This site poses a problem of mixed chemistry. It is a mostly helical surface where small nonpolar residues and a tyrosine lie among charged side chains, so a binder has to cover the greasy parts closely without leaving buried charges unpaired. The target is a CATRA-Associated Small Protein domain-containing protein from Actinomadura, possibly a single domain of it, and the binder is a nanobody.

Target sequence: MERWPETSVREELLDLLNEIPRWRLPDDRWDRTEQYLRALDDALAARDIAELDAAAAGVELCCARRVTRLGEPSTVPPPEPVLERVNQLIHALEPTAPETPEDPLPEPPPVPS

Starting nanobody: QVQLQESGGGLVQAGGSLRLSCAASGRTSDISTMGWFRKAPGKEREFVAAIIVEIDYTYYADSVKGRFAFSRDNAKNTVYLQMNSLKPEDTAVYYCVANSDFGVRLGREDYYDYWGQGTQVTVSS

The two are predicted to dock like this:
């Protein structure tokens, strides 16, 4: 029985979400990223693949490789509300833990400073 | 505050092609999404295609993927629907739609605040 969304979509979303903690964006770009992350969460709850694809595209394009130009506001790591939502989304998308994990999860990798 | 004007409908043989246009006027800088719905006799309105303007993301209903192509002319606030390999079941009134609020609920009728008057497409066997 395949979980929704299907495995390939779920893995792509997890890859995207796991990259967000390493991003550095201006504050207003984080505001928009959070809007798309909320939309992603809503699409998962509604089981709507069209909304899911659109929300994921929005998250991805908020960090899109845009040429940084002189006068750009300073960039910052993700604000706490964004990280909380990313973590919630990751937990919702990961498979149910097996009764006994094959490998105990290692301590999380050190956060790069 | 946004007005939408469709054009390009008509009668075409099955297997043929037609291009619909929708011009937006009014407060067009606020438009976040544009798209197309259709209403066939005896059927509910059906989502066809839409674009999220800020990210240039286009989504198609499964029934039209590979046959219809959505495009937008940013300079003119106009969207197009190129319809190829038309089938009798594509017969419908096609409505241009738009919304100004942030959202990704492209297939929901109630997401769109602005609707054109519709243009008839008839595909004969």
């Amino acid at each position: 029985m395949e979980r929704w969304p299907e495995t390939s979509v779920r893995e792509e979303l997890l890859d995207l979400l796991n990259e967000i903690p390493r991003w550095r964006l201006p504050d207003d770009r984080w505001d928009r990223t959070e809007q798309y992350l909320r939309a992603l969460d809503d699409a998962l709850a509604a089981r709507d693949i069209a909304e899911l694809d659109a929300a994921a595209a929005g998250v991805e394009l908020c960090c899109a490789r845009r040429v940084t130009r002189l006068g750009e506001p300073s960039t910052v790591p993700p604000p706490e509300p964004v990280l909380e939502r990313v973590n919630q989304l990751i937990h919702a998308l990961e498979p149910t833990a097996p009764e006994t994990p094959e490998d105990p999860l290692p301590e999380p990798p050190p956060v790069p400073s | 505050q946004v007005q939408l004007q469709e054009s390009g409908g008509g009668l075409v043989q099955a297997g043929g092609s037609l291009r619909l246009s929708c011009a937006a006027s009014g407060r067009t800088s606020d438009i976040s999404t544009m798209g197309w719905f259709r209403k066939a006799p005896g059927k509910e309105r059906e989502f066809v295609a839409a674009i999220i303007v800020e990210i240039d993301y286009t989504y198609y209903a499964d029934s039209v993927k590979g046959r219809f192509a959505f495009s937008r002319d940013n300079a003119k606030n106009t969207v197009y629907l190129q319809m190829n390999s038309l089938k009798p079941e594509d017969t419908a009134v096609y409505y241009c739609v738009a919304n100004s609020d942030f959202g990704v609920r492209l297939g929901r009728e109630d997401y769109y605040d602005y609707w054109g008057q519709g243009t008839q497409v008839t595909v004969s066997s």

All the structures and binding effects described here are computed, and none has been measured. Residues are numbered sequentially along each chain, not by an antibody scheme.

In the starting model, the nanobody's CDR2 loop meets the target through Glu54, Ile55, Tyr57 and Tyr59, and CDR3 through Phe102, Val104 and Arg105. Binder Glu54 forms a salt bridge with target Arg32, and binder Arg105 forms one with target Glu51. Binder Tyr57 lies against target Asp53 and Ala54. Each round makes a mutation in the parent, meaning the best design so far, and is judged against it.

## Round 1: V104Y

Val104 in CDR3 nestles among the target's Tyr36, Ala39, Glu51 and Ala54. V104Y replaces this compact side chain with a large aromatic one.

Predicted binding is much weaker, and the starting design stays the parent. The variant has no reliable modelled position on the target, so there are no new contacts to read. A likely explanation is crowding: the neighbouring alanines belong to helices, which cannot easily move aside for a ring.

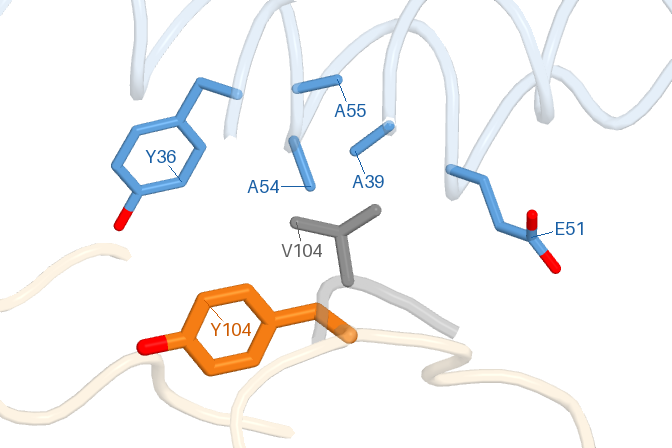
V104Y is overlaid on the parent's pose near target Tyr36, Ala39, Glu51, Ala54 and Ala55, with the old side chain gray, the new one orange and the target's residues blue. These views use one predicted model apiece and draw its polar contacts as dashes; the description keeps to bonds found in a majority of the models.

## Round 2: I55V

Ile55 in CDR2 rests on the target's Ala57, Gly58 and Leu61. I55V shortens it by one carbon while keeping it branched and nonpolar.

The mutation is predicted to weaken binding greatly and is dropped. The modelled complex is too uncertain to show what valine touches. Alanine and glycine project very little from a helix, so the binder probably needs isoleucine's extra reach to cover this patch.

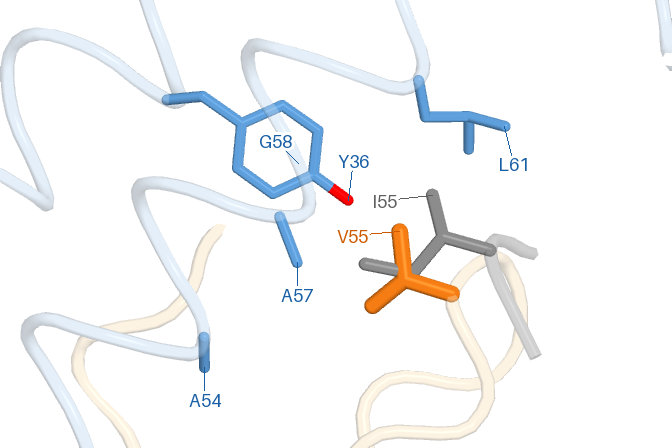
I55V is shown with target Tyr36, Ala54, Ala57, Gly58 and Leu61.

## Round 3: F102Y

The ring of Phe102 in CDR3 lies against target Arg32, Gln35 and Tyr36. F102Y adds a hydroxyl to its tip.

This leaves predicted binding far weaker, and the parent is kept. No trustworthy arrangement of the two proteins emerges. A hydroxyl needs both room and a hydrogen-bond partner to make up for the water it loses on burial, and it may lack one or the other here.

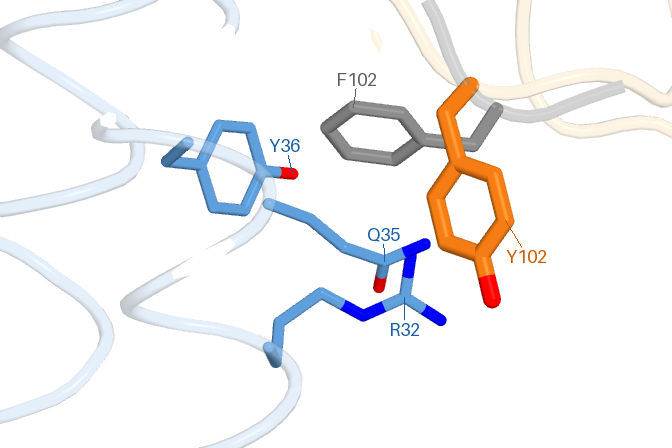
F102Y is superimposed on the parent's pose beside target Arg32, Gln35 and Tyr36.

## Round 4: E54V

Glu54 in CDR2 pairs with the charge of target Arg32, and both touches and hydrogen-bonds to target Tyr36. E54V substitutes a short, uncharged side chain.

Predicted binding becomes much weaker, so Glu54 stays. The variant cannot be placed with confidence, but valine can form neither a salt bridge nor a side-chain hydrogen bond. Losing these polar links is the probable cause.

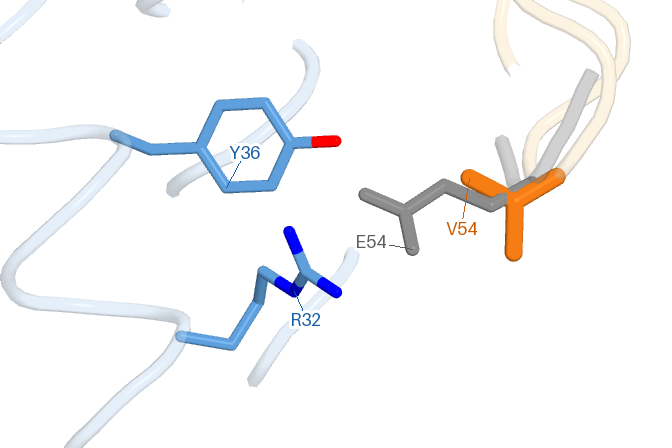
E54V appears on the parent's pose with target Arg32 and Tyr36.

## Round 5: V104P

V104P puts proline where the binder's valine contacts target Tyr36, Ala39, Glu51 and Ala54. The two residues are similar in size, but proline's side chain closes back onto the backbone.

The prediction is for far weaker binding, and the parent is unchanged. How this variant would sit is unclear. Proline restricts backbone angles and removes an amide hydrogen, so it may distort CDR3 as well as fill valine's space poorly.

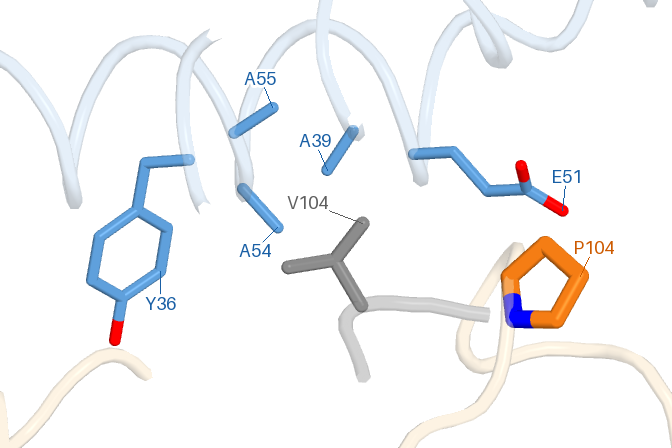
V104P is laid over the parent's pose among target Tyr36, Ala39, Glu51, Ala54 and Ala55.

## Round 6: V104I

V104I lengthens the same binder side chain by one carbon, in the hollow formed by target Tyr36, Ala39, Glu51 and Ala54.

Predicted binding is weaker, though the loss is smaller than with tyrosine or proline, and valine is retained. Ile104 keeps the old contacts and also reaches target Ala55. Elsewhere, binder Tyr57 gains a hydrogen bond to target Asp53, while binder Ile55 leaves target Gly58. The contacts alone do not explain the loss, but the extra carbon may be shifting a fit that was already snug.

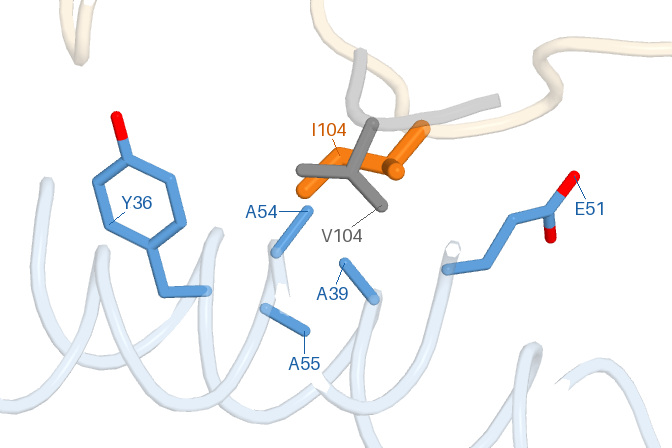
V104I is shown amid target Tyr36, Ala39, Glu51, Ala54 and Ala55.

## Round 7: F102L

F102L trades the binder ring that meets target Arg32, Gln35 and Tyr36 for a smaller, branched hydrocarbon.

Much weaker binding is predicted, and the mutation is discarded. The model offers no dependable view of leucine's contacts. Taken with the tyrosine result, this suggests that the position needs a flat, wholly nonpolar ring, which can spread across neighbouring side chains as leucine cannot.

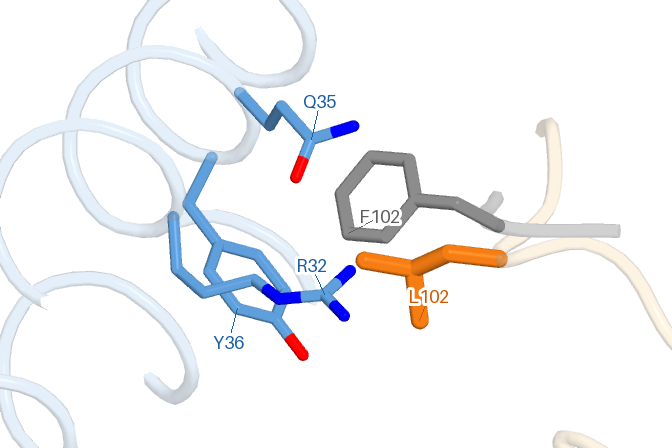
F102L is overlaid on the parent's pose next to target Arg32, Gln35 and Tyr36.

## Round 8: R108K

Arg108 in CDR3 only grazes target Glu51. R108K keeps the positive charge but carries it on a smaller group.

Predicted binding is stronger, and this variant becomes the parent. Lys108 forms a salt bridge with Asp48, in a loop of the target. Meanwhile binder Ile55 loses contact with target Gly58, and binder Tyr57 with target Asp53. The new charge pair probably outweighs these losses. Since both residues are positive, the difference seems to lie in where the charge can settle.

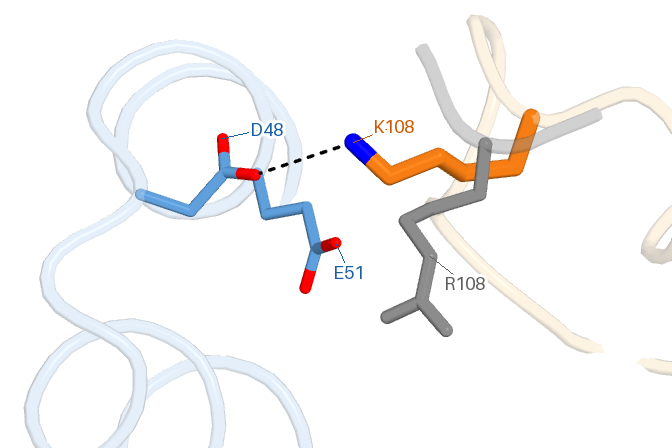
R108K is shown with target Asp48 and Glu51.

## Round 9: F102L

F102L is now made in the parent carrying Lys108, where Phe102 still lies against target Arg32, Gln35 and Tyr36.

Once again predicted binding is far weaker, and phenylalanine stays. The placement of the nanobody is uncertain, as before. The added salt bridge apparently cannot compensate for losing the ring.

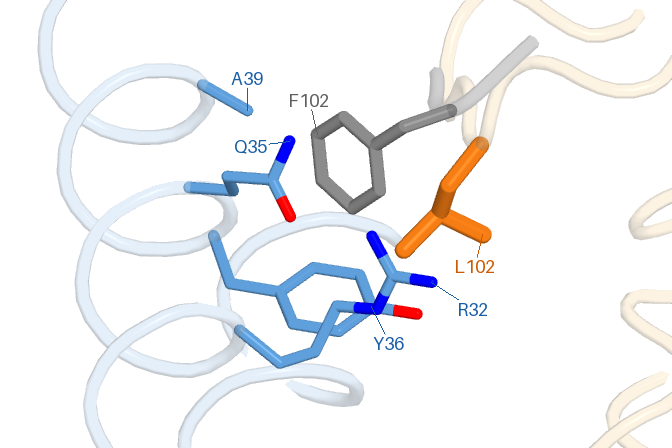
F102L is set on the parent's pose with target Arg32, Gln35, Tyr36 and Ala39.

## Round 10: V104N

In the current parent, Val104 touches target Tyr36, Ala39, Glu51, Ala54 and Ala55. V104N introduces a polar amide of roughly the same size.

The variant has much weaker predicted binding and is set aside. It yields no credible model of the complex. Burying an amide among alanine methyl groups is probably costly. All the substitutions tried here fit the idea of a tight, largely nonpolar hollow that matches valine's shape.

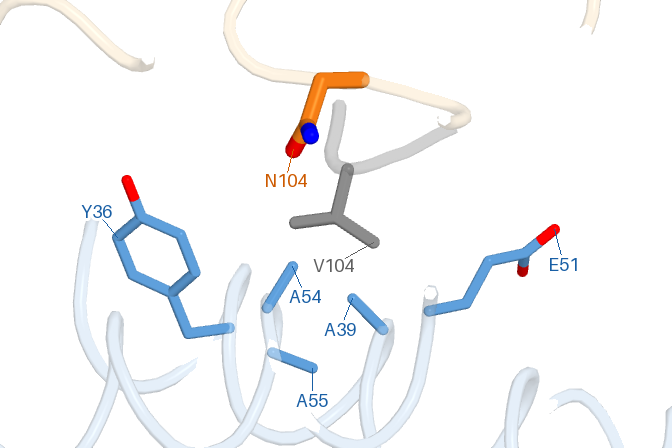
V104N is superimposed on the parent's pose among target Tyr36, Ala39, Glu51, Ala54 and Ala55.

## Round 11: I55V

Binder Ile55 now touches target Ala57 and Leu61, but no longer Gly58. I55V shortens it in this new setting.

Predicted binding is again much weaker, leaving the parent as it is. The variant's position is unresolved. The repeated result suggests that isoleucine's reach matters even without the Gly58 contact.

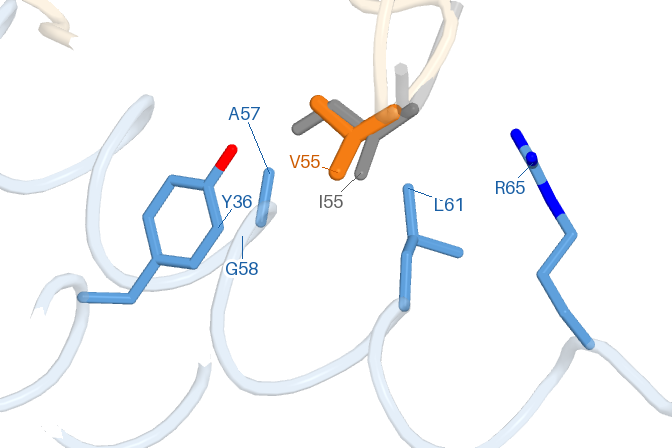
I55V is laid over the parent's pose near target Tyr36, Ala57, Gly58, Leu61 and Arg65.

## Round 12: S32F

The binder's Ser32, in CDR1, makes no lasting contact with the target. S32F gives it a large nonpolar ring.

The result is stronger predicted binding, and S32F joins R108K in the parent. Binder Phe32 just brushes the target's Arg32 and Tyr36. Binder Tyr57 also regains target Asp53, and binder Phe102 extends to target Ala39. With so little direct contact, the ring may help partly by supporting the neighbouring loops.

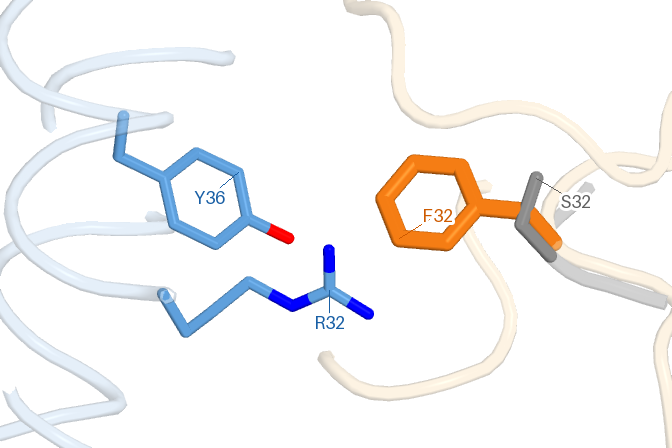
The binder's S32F is shown beside the target's Arg32 and Tyr36.

## Round 13: D30S

Asp30, also in CDR1, has no consistent partner on the target. D30S removes its negative charge.

Predicted binding is about the same, so the parent keeps Asp30. Serine does not engage the target either, which fits a position outside the interface.

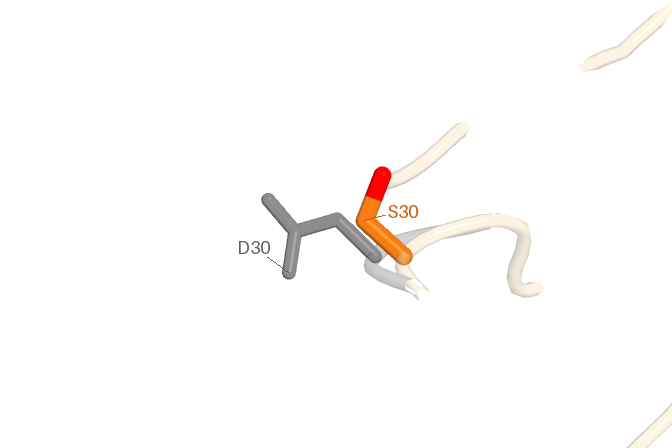
D30S is shown with no target residue close enough to be drawn.

## Round 14: Y59M

Tyr59 in CDR2 leans on target Ala50. Y59M replaces its rigid ring with a flexible, nonpolar chain.

Binding is predicted to be stronger, and Y59M is carried into the parent. Met59 touches the same Ala50, while binder Tyr57 again loses target Asp53. These contacts do not account for the gain, although methionine may mould itself around a small methyl group more easily than tyrosine does.

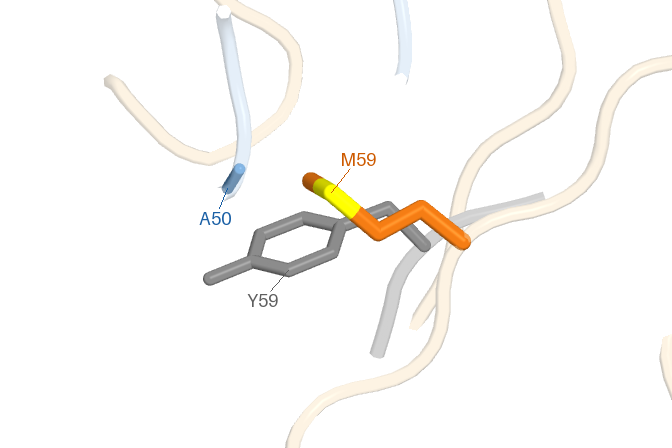
Y59M is shown against target Ala50.

## Round 15: F32D

The binder's Phe32 lightly touches target Arg32 and Tyr36. F32D places a negative charge there, in the neighbourhood of that arginine.

Predicted binding turns out weaker, and Phe32 is kept. Aspartate makes no persistent target contact, so no salt bridge appears. Binder Ile55 regains target Gly58 and binder Tyr57 regains target Asp53, without offsetting the loss. Like serine, aspartate is probably too short and polar to do what the ring does.

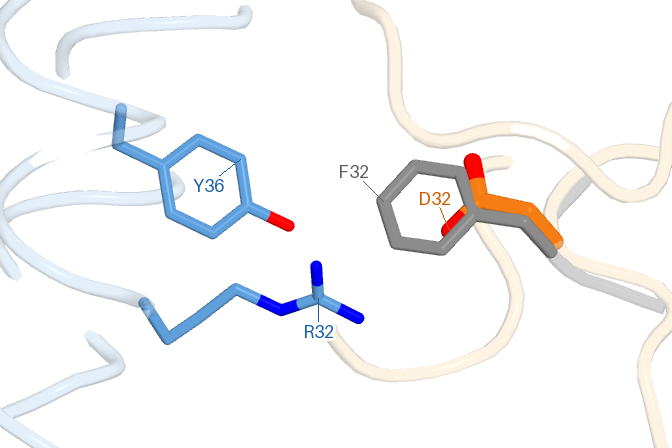
The binder's F32D is shown with the target's Arg32 and Tyr36.

## Round 16: F32Y

F32Y keeps the binder ring that skims target Arg32 and Tyr36 and adds a hydroxyl.

This gives weaker predicted binding, and the parent stands. Binder Tyr32 does hydrogen-bond to target Tyr36, but such a bond replaces bonds to water and need not be a net gain. The results with serine, aspartate and tyrosine together suggest that this position prefers a ring with no polar group.

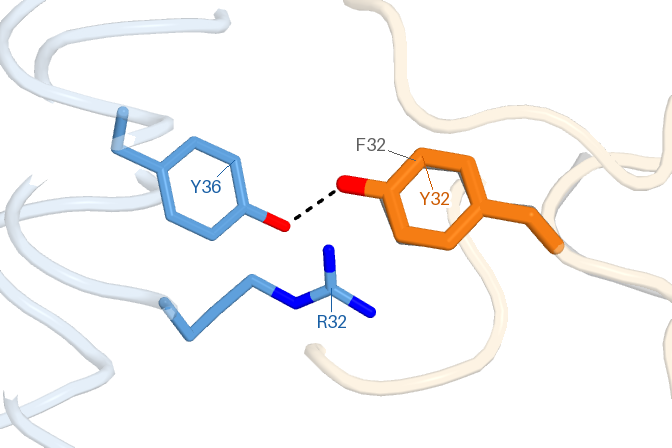
The binder's F32Y is shown near the target's Arg32 and Tyr36.

## What this target wants from a binder

The best design carries S32F+Y59M+R108K. Its complex is modelled with confidence, and its predicted binding is much stronger than that of the starting nanobody.

Final nanobody: QVQLQESGGGLVQAGGSLRLSCAASGRTSDIFTMGWFRKAPGKEREFVAAIIVEIDYTMYADSVKGRFAFSRDNAKNTVYLQMNSLKPEDTAVYYCVANSDFGVRLGKEDYYDYWGQGTQVTVSS

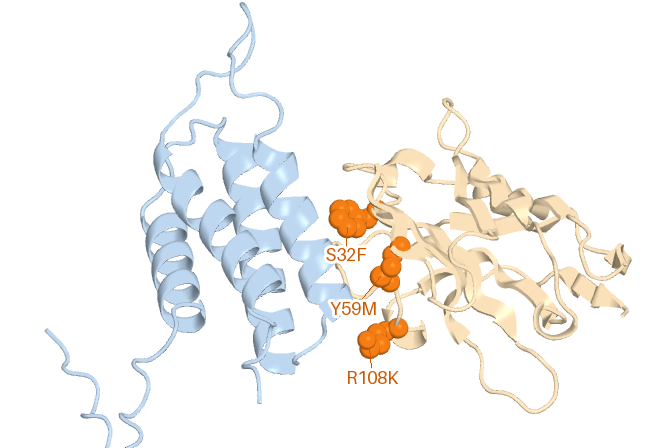
The whole final complex is shown with the target pale blue, the binder pale orange and the side chains that differ from the start as orange spheres.

The predictions favor a closely fitted nonpolar core. On the binder, that means valine at 104 between target Tyr36 and the nearby alanines, phenylalanine at 102 across target Arg32, Gln35, Tyr36 and Ala39, and isoleucine at 55 reaching target Leu61.

Around this core they favor complementary charges. Binder Glu54 pairs with target Arg32 and hydrogen-bonds to target Tyr36, while binder Lys108 bridges to both Asp48 and Glu51 of the target in the final model. Binder Arg105 also pairs with target Glu51, and binder Tyr57 covers target Ala54 and Ala57, though neither was mutated. At the margins, methionine is preferred at binder position 59 and phenylalanine at 32, while aspartate and serine do about equally well at 30.

The predictions argue against enlarging binder position 104, making it polar or putting proline there. They also disfavor shortening Ile55, replacing Glu54 with valine, and either removing the ring or adding a hydroxyl at binder positions 102 and 32. Even conservative changes to the core weaken predicted binding, and the gains all come from its edges.